The target is a DUF3793 domain-containing protein from Lachnoclostridium. Its binding site combines a largely nonpolar helix face, a neighbouring strand and a more polar helix beyond it.

Target sequence: MKVLARYGSSKLKKLNQMFLGLLLPCAPVIMHCRAACSLSVMHKTQEQIEVFGCFLHLILCNQLLIQPVVLTEDFTVYLIYREDMLLEKVNDARARLLLDKFNYPHGSLSNIVSRLSIRLEEYFFEEEPFPHEIGVFLGYPIEDILEFIKEDGKNSLITGYWKVYYNAQNAIKIFSSFDLAKEEIYQWYLKNQRLRF

The starting design, an 80-residue minibinder: SNNYTFVQKANLALVDYAFPLSAFELEKYPDDPAKQKKTKELRAEAADLQKRVKEGKDSEQDAFRKEILANIKELFGIFD

This is the structural model for those sequences.
């Protein structure tokens, strides 16, 4: 029987870097600045499993929901979200028109996210076009999503968390709020949430 | 397996975390009977959930996912 693996200081530093790699992209969701984020999670090693377990416990204790949306041998892509905020995004009248075009259901949020999984699986494994409507889930303004599709991703005004075509000053304010959320969560991590044995 | 739908495979991927986590926690605290008992109960629950995911309909999988996540949350909370 294998006893618990001993971690040296260099490995503990690596594990903390892995944990931050999961935590910081989700900081805007944790801080109520964003409805959802996507996250690719490696799951081949015991260390990766342990780090994800710490992360999963944290987000569930903060009332976030999580659903796998892409499955591969080496990693899983998750959607991590706040239910009430994501419902608002997917029920927006203009966003709903785009989602209806791709046969998203009107029912439970879980079924709506499951439809996104099907669209992503079609892209990855069946050579279908990328589901740009994922931008609705990720909180991109509907006008920027629609223009991105029209321009095939070209001619944006600026690029940050998404490619911006309209209302650049408002987009810059949103980008700043996401960056501030990451800083707040990083400071909180330094004080409270470092991995321990 | 190849027989499972995406939602079943997604739930199997999630519940698979419970087994190495519980094994690790059982080895970490061999002399704590309360933690040993609770961890074994959660591991047995995860095994039952895994079976139910494999045998269940797609319409049941959302409920199974909530139970799986609650199991993992409680499991890790014992030893956090």

The binder's first helix reaches from target Pro68 on the strand to target Ile49 and Glu50. Its third helix follows the target helix from Gly53 to Cys61 and also meets target Gln67 and Ser110. Each mutant is made from the best design so far, called the parent, and compared with it. All structures and binding effects here are computed, and would need experiments to confirm them.

What does Phe6Pro do in the binder's first helix?

Prediction: It impairs binding, by the model. Phe6 covers target Pro68, Val69, Leu71, Ser117 and Glu121, whereas proline reaches only target Ile118. Contacts also shift elsewhere, with binder Arg65 losing its hydrogen bonds. The broad ring is probably missed, and proline may distort the helix.

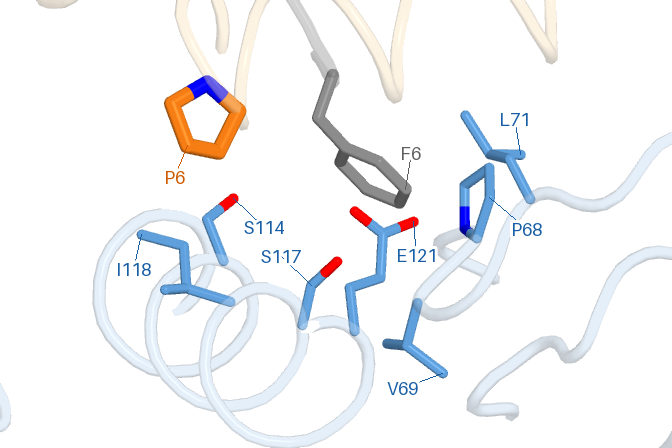
Phe6Pro near target Pro68, Leu71 and Ile118, with the old side chain gray, the new one orange and target residues blue. The close-ups each come from a single predicted structure, whose polar contacts are dashed; the description keeps to bonds found in a majority of the models.

How does Leu14Phe + Ile72Trp fare, with an aromatic ring added to each contacting helix?

Prediction: The mutant is much less likely to bind, by the model. In the parent, Leu14 rests on target Pro68 and Tyr78, and Ile72 on target Leu56. The mutant cannot be placed reliably. Crowding is plausible, but neither change can be blamed alone.

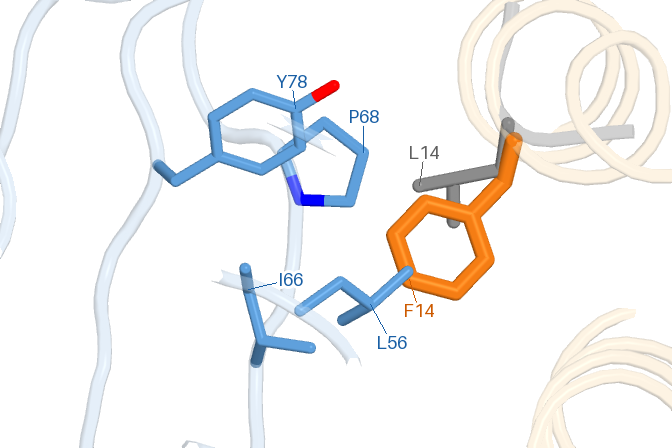
Leu14Phe beside target Pro68 and Tyr78.

What about Ile72Leu in the third helix?

Prediction: It is predicted to improve binding, and this mutant becomes the parent. Both side chains touch target Leu56, so the contacts do not explain the gain. Leucine branches farther from the backbone and favors helices more, which may ease the fit.

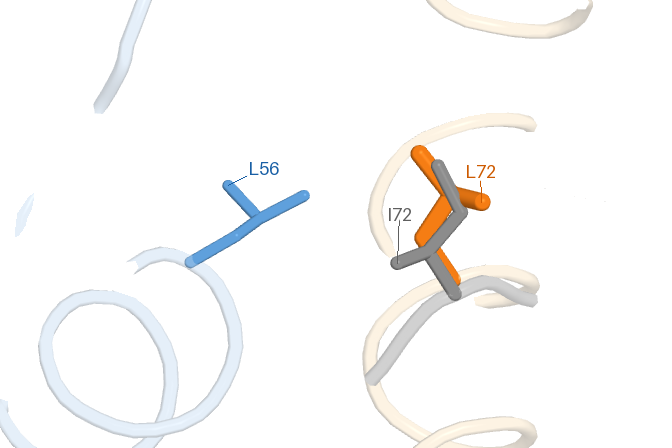
Ile72Leu next to target Leu56.

What follows from Lys28Asp, a charge reversal in the first helix?

Prediction: The change is predicted to be very damaging. Lys28 hydrogen-bonds to the backbone of target Lys2, while aspartate finds no lasting partner. The short acidic side chain cannot donate such a bond, although that alone may not account for so large an effect.

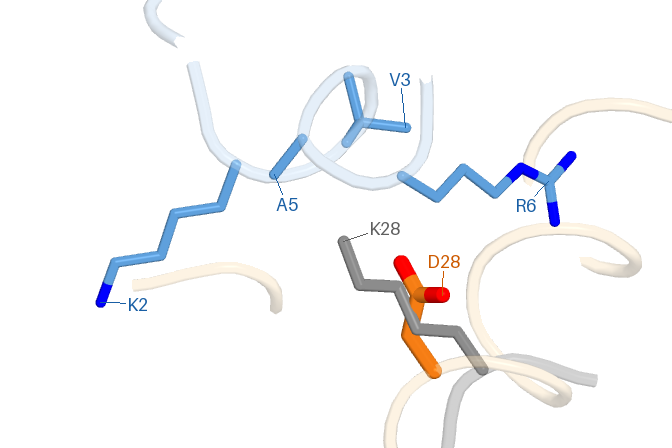
Lys28Asp near target Lys2, Val3 and Arg6.

How does the first helix take Ala10Asn?

Prediction: Modelled binding is severely impaired. Ala10 sits against target Pro68, and with asparagine no dependable arrangement of the complex emerges. A methyl group probably suits this close approach to the proline ring better than a larger, polar amide.

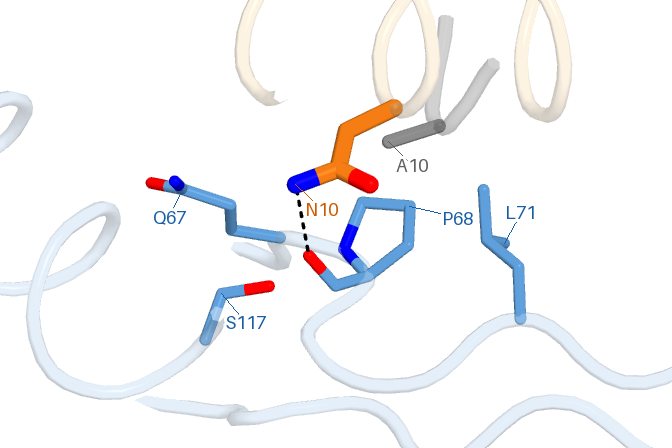
Ala10Asn by target Gln67, Pro68 and Ser117.

What is the effect of Lys73Leu in the third helix?

Prediction: By the model, binding becomes far less likely. Lys73 lies against target Leu60 and Cys61, and the mutant's position on the target is uncertain. Lysine may offer a flexible hydrocarbon stem for packing while keeping its charge in water, which branched leucine cannot imitate.

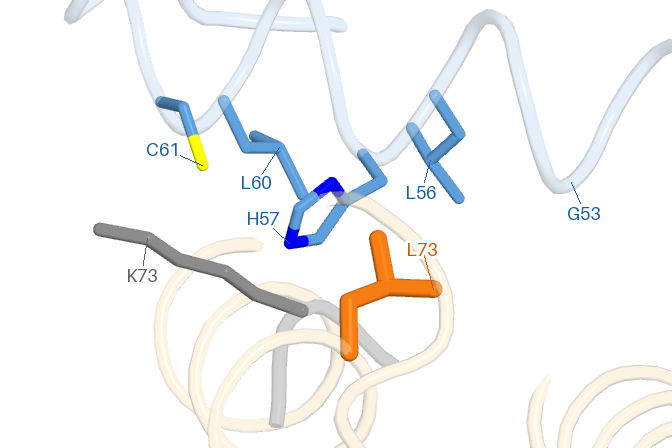
Lys73Leu laid onto the parent's pose, near target His57, Leu60 and Cys61.

Does Phe79Asp matter, at the end of the third helix?

Prediction: It is predicted to impair binding greatly. Phe79 only grazes target Met1 and Lys2, and aspartate holds no stable contact. Binder Leu21 also loses target Ile49 and Glu50. The sparse local contacts explain little, though the charge may alter how the binder sits.

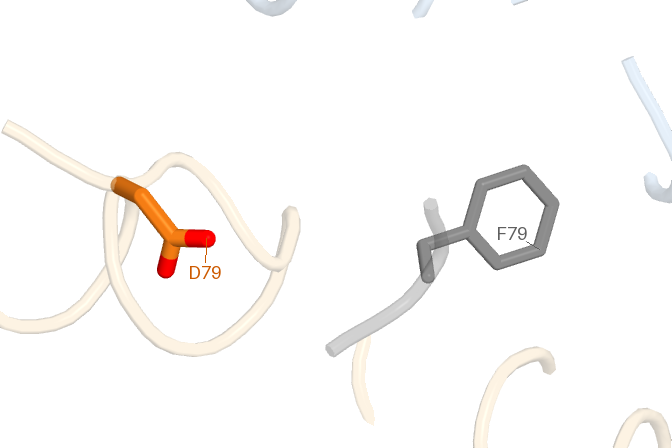
Phe79Asp with the parent laid onto the mutant's pose, and no target residue near enough to draw.

What happens with Ala10Glu?

Prediction: This change is computed to be highly damaging. Glutamate keeps the contact with target Pro68 and adds hydrogen bonds to target Gln67 and Ser117, but binder Phe6 loses target Val69 and Leu71. As with asparagine, a larger polar group seems to fit poorly, and new hydrogen bonds need not repay disturbed packing.

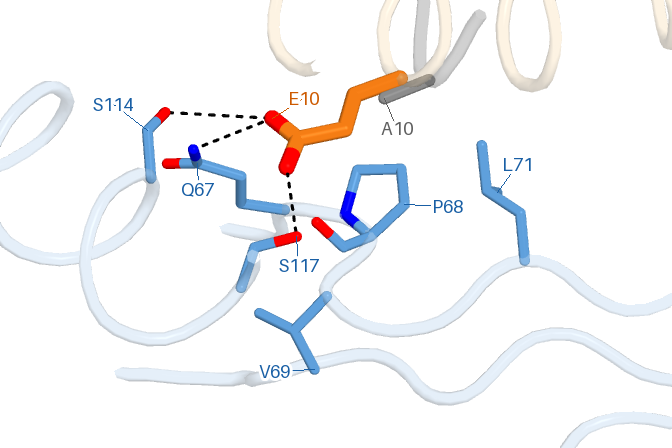
Ala10Glu among target Gln67, Pro68 and Ser117.

How does Pro20Lys + Phe76Thr compare with the parent?

Prediction: The pair is predicted to be advantageous, and both changes are kept. In the first helix, Lys20 touches target Ile49 as proline does. In the third, Thr76 retains target Gly53 and His57, trades Cys54 for Leu56 and hydrogen-bonds to His57. Binder Tyr17 gains hydrogen bonds to the target backbone at Ile49 and Gly53. A more regular first helix or the new polar contact could be responsible, and this mutant does not separate them.

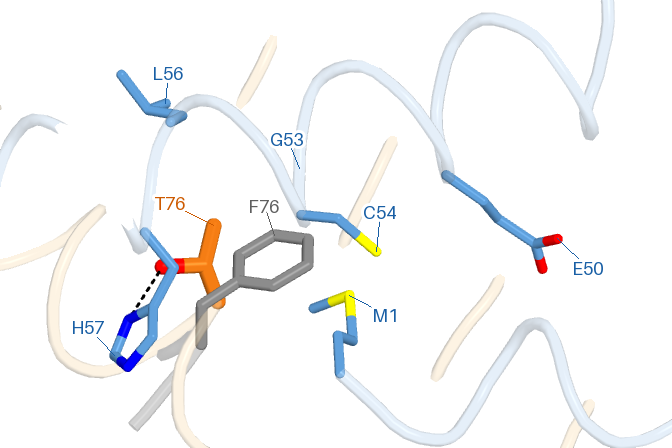
Phe76Thr facing target Gly53, Leu56 and His57.

What comes of Phe6Tyr + Lys28Tyr, at opposite ends of the first helix?

Prediction: Modelled binding is about the same, so the parent stays. Tyr6 hydrogen-bonds to target Glu121 and touches Ile118, but leaves the target strand. Tyr28 keeps lysine's contact with target Arg6 and adds packing and a backbone hydrogen bond at target Val3. Gains and losses may cancel.

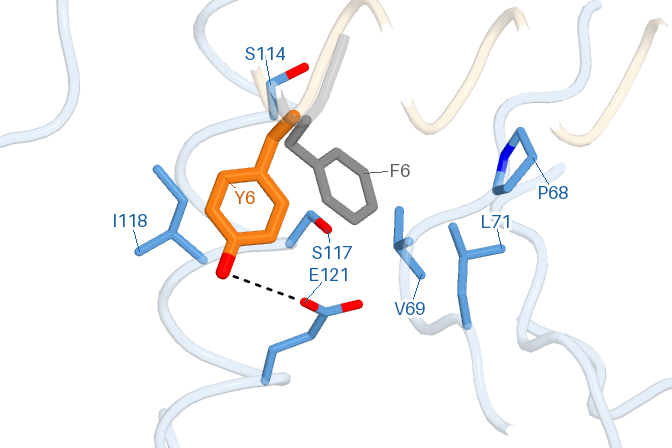
Phe6Tyr near target Pro68, Ile118 and Glu121.

And Phe79Leu?

Prediction: The mutant is more likely to bind, by the model, and takes over as parent. Phe79 at this stage touches target Val3, whereas leucine settles on target Gly53 and Cys54. A compact nonpolar side chain seems to suit this helix surface better than either a ring or an acid.

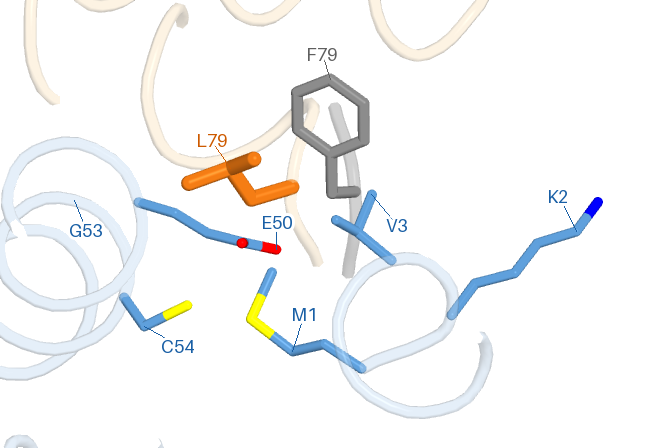
Phe79Leu beside target Val3, Gly53 and Cys54.

What does Thr76Ser + Gly77Ala do to the third helix?

Prediction: The pair is predicted to be tolerated, without a gain, and is not kept. Ser76 preserves the hydrogen bond to target His57 but gives up target Gly53 and Leu56. Ala77 only brushes His57, and the binder's backbone bonds to it from positions 73 and 77 disappear. The small hydroxyl-bearing side chain may be what matters most.

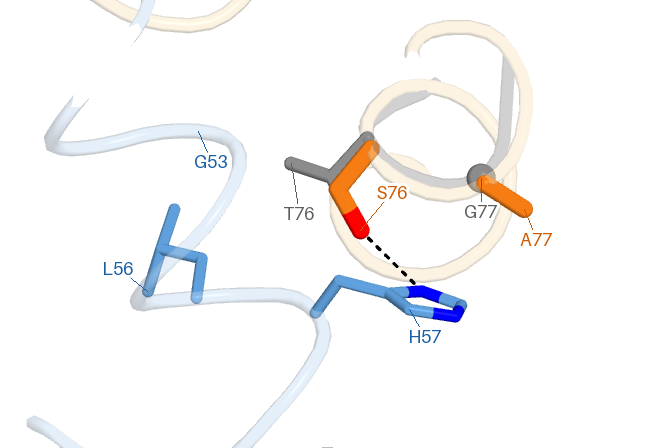
Thr76Ser + Gly77Ala by target Gly53, Leu56 and His57.

How does Leu72Tyr fare?

Prediction: Binding is expected to be strongly impaired. Tyrosine reaches target Leu60 as well as Leu56, but binder Thr76 loses target Leu56, and binder Lys73 loses its backbone bond to target His57. The ring probably pushes its neighbours away from the target helix.

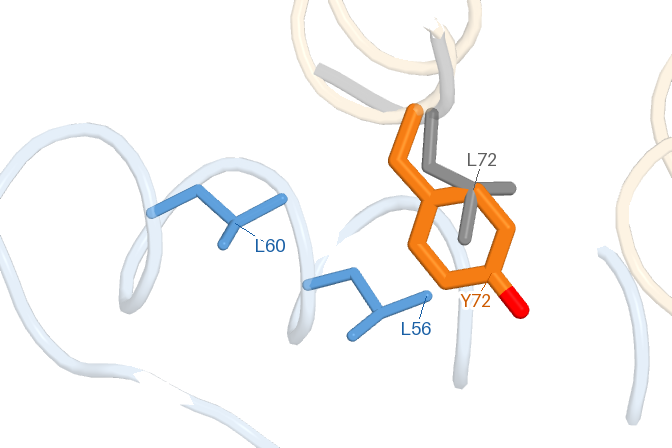
Leu72Tyr against target Leu56 and Leu60.

Does Lys28Thr make a difference?

Prediction: It is neutral by the model, and the parent is retained. A hydrogen bond from the backbone of binder Lys28 to target Arg6 gives way to packing on the same residue. A positive charge therefore seems unnecessary here, despite the result with aspartate.

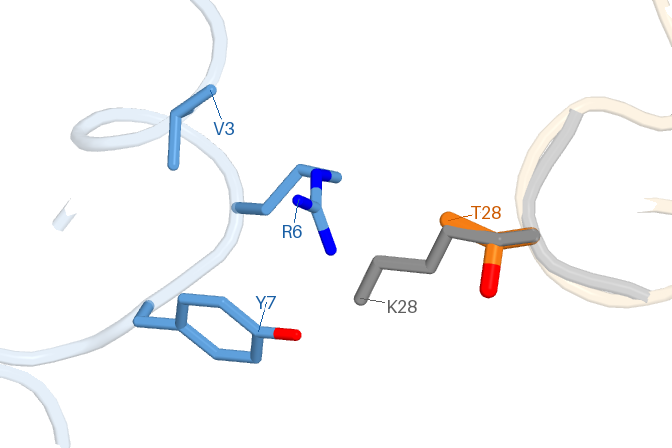
Lys28Thr near target Val3, Arg6 and Tyr7.

What is the result of Thr76Met?

Prediction: The model makes this mutant much less likely to bind. Methionine touches target Gly53, Cys54 and His57, just as the starting phenylalanine does, and lacks threonine's hydrogen bond to His57. Binder Lys20, Leu21 and Lys73 also lose contacts. Together with the serine mutant, this suggests a preference for a short side chain with a hydroxyl.

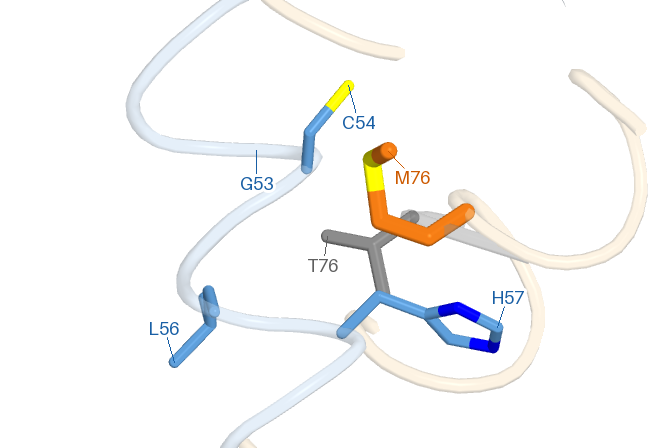
Thr76Met facing target Gly53, Cys54 and His57.

What about Asp80Tyr, at the binder's C terminus?

Prediction: Predicted binding is essentially unchanged, and aspartate stays. Tyrosine keeps the contact with target His57, and both touches target Cys54 and hydrogen-bonds to its backbone. Extra contacts may be worth little at a chain end that is probably mobile.

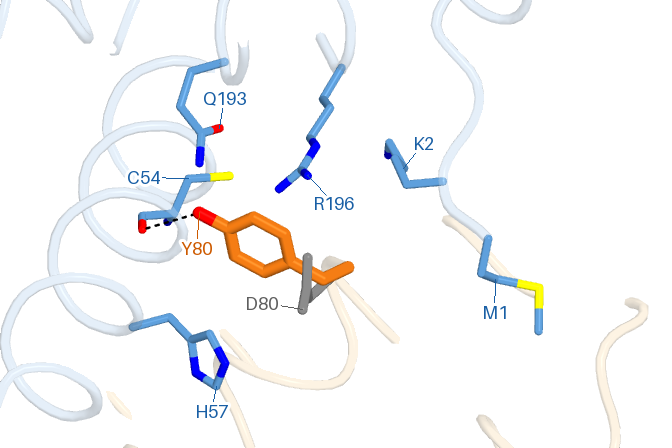
Asp80Tyr beside target Cys54 and His57.

How does Gly77Ala behave on its own?

Prediction: It is predicted to be tolerated, with no advantage, and is not carried forward. Either residue hydrogen-bonds to target His57 through its backbone, an interaction that needs no side chain.

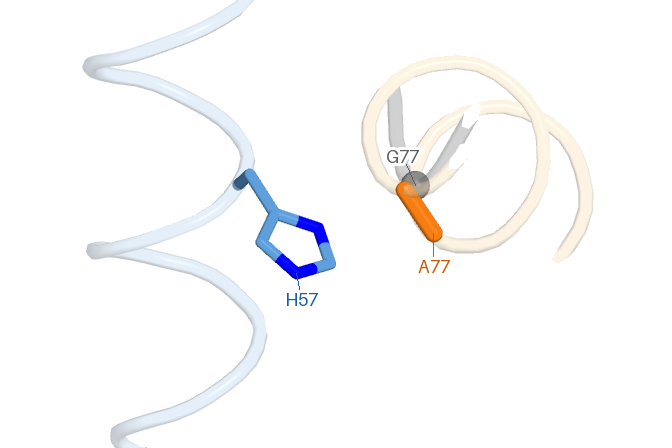
Gly77Ala next to target His57.

What does Arg65Asn do, early in the third helix?

Prediction: The mutant is about as likely to bind as the parent, by the model, and arginine remains. Arg65 touches target Gln67 and hydrogen-bonds to target Ser110. The shorter asparagine keeps neither contact, and binder Leu69 loses target Ile66. These interactions may add little, perhaps because water competes for the polar groups.

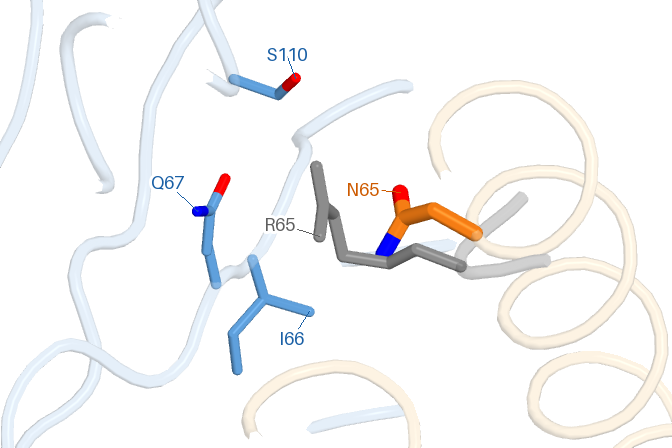
Arg65Asn near target Ile66, Gln67 and Ser110.

The best design of the series carries Pro20Lys + Ile72Leu + Phe76Thr + Phe79Leu. By the model it is far more likely to bind than the starting design, and its interface is predicted with confidence.

Its sequence: SNNYTFVQKANLALVDYAFKLSAFELEKYPDDPAKQKKTKELRAEAADLQKRVKEGKDSEQDAFRKEILANLKELTGILD

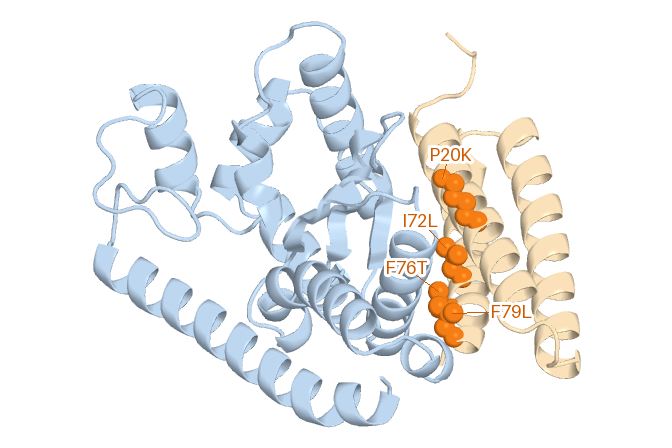
The whole final complex, with the target pale blue, the binder pale orange and the side chains that differ from the start as orange spheres.

The predictions favor a binder that lays two helices closely on this target. On the first, Phe6 supplies a broad ring over the target strand, while small Ala10 and aliphatic Leu14 meet target Pro68. Binder Tyr17 packs against the target helix and hydrogen-bonds to its backbone, with Lys20 and Leu21 on target Ile49. Tyr17 and Leu21 are never varied, and Lys20 enters only together with Thr76.

On the third helix, the predictions favor leucine at 72 against target Leu56, lysine at 73 across target Leu60 and Cys61, a small hydroxyl side chain at 76 for target His57, and leucine at 79 over target Gly53 and Cys54. Binder positions 28, 65, 77 and 80 allow some variation. The changes to avoid, by the model, are proline at 6, larger polar residues at 10, aspartate at 28 or 79, a bulky aromatic at 72, leucine at 73 and methionine at 76. Extra contacts at one position bring no predicted benefit here when they displace the packing of its neighbours.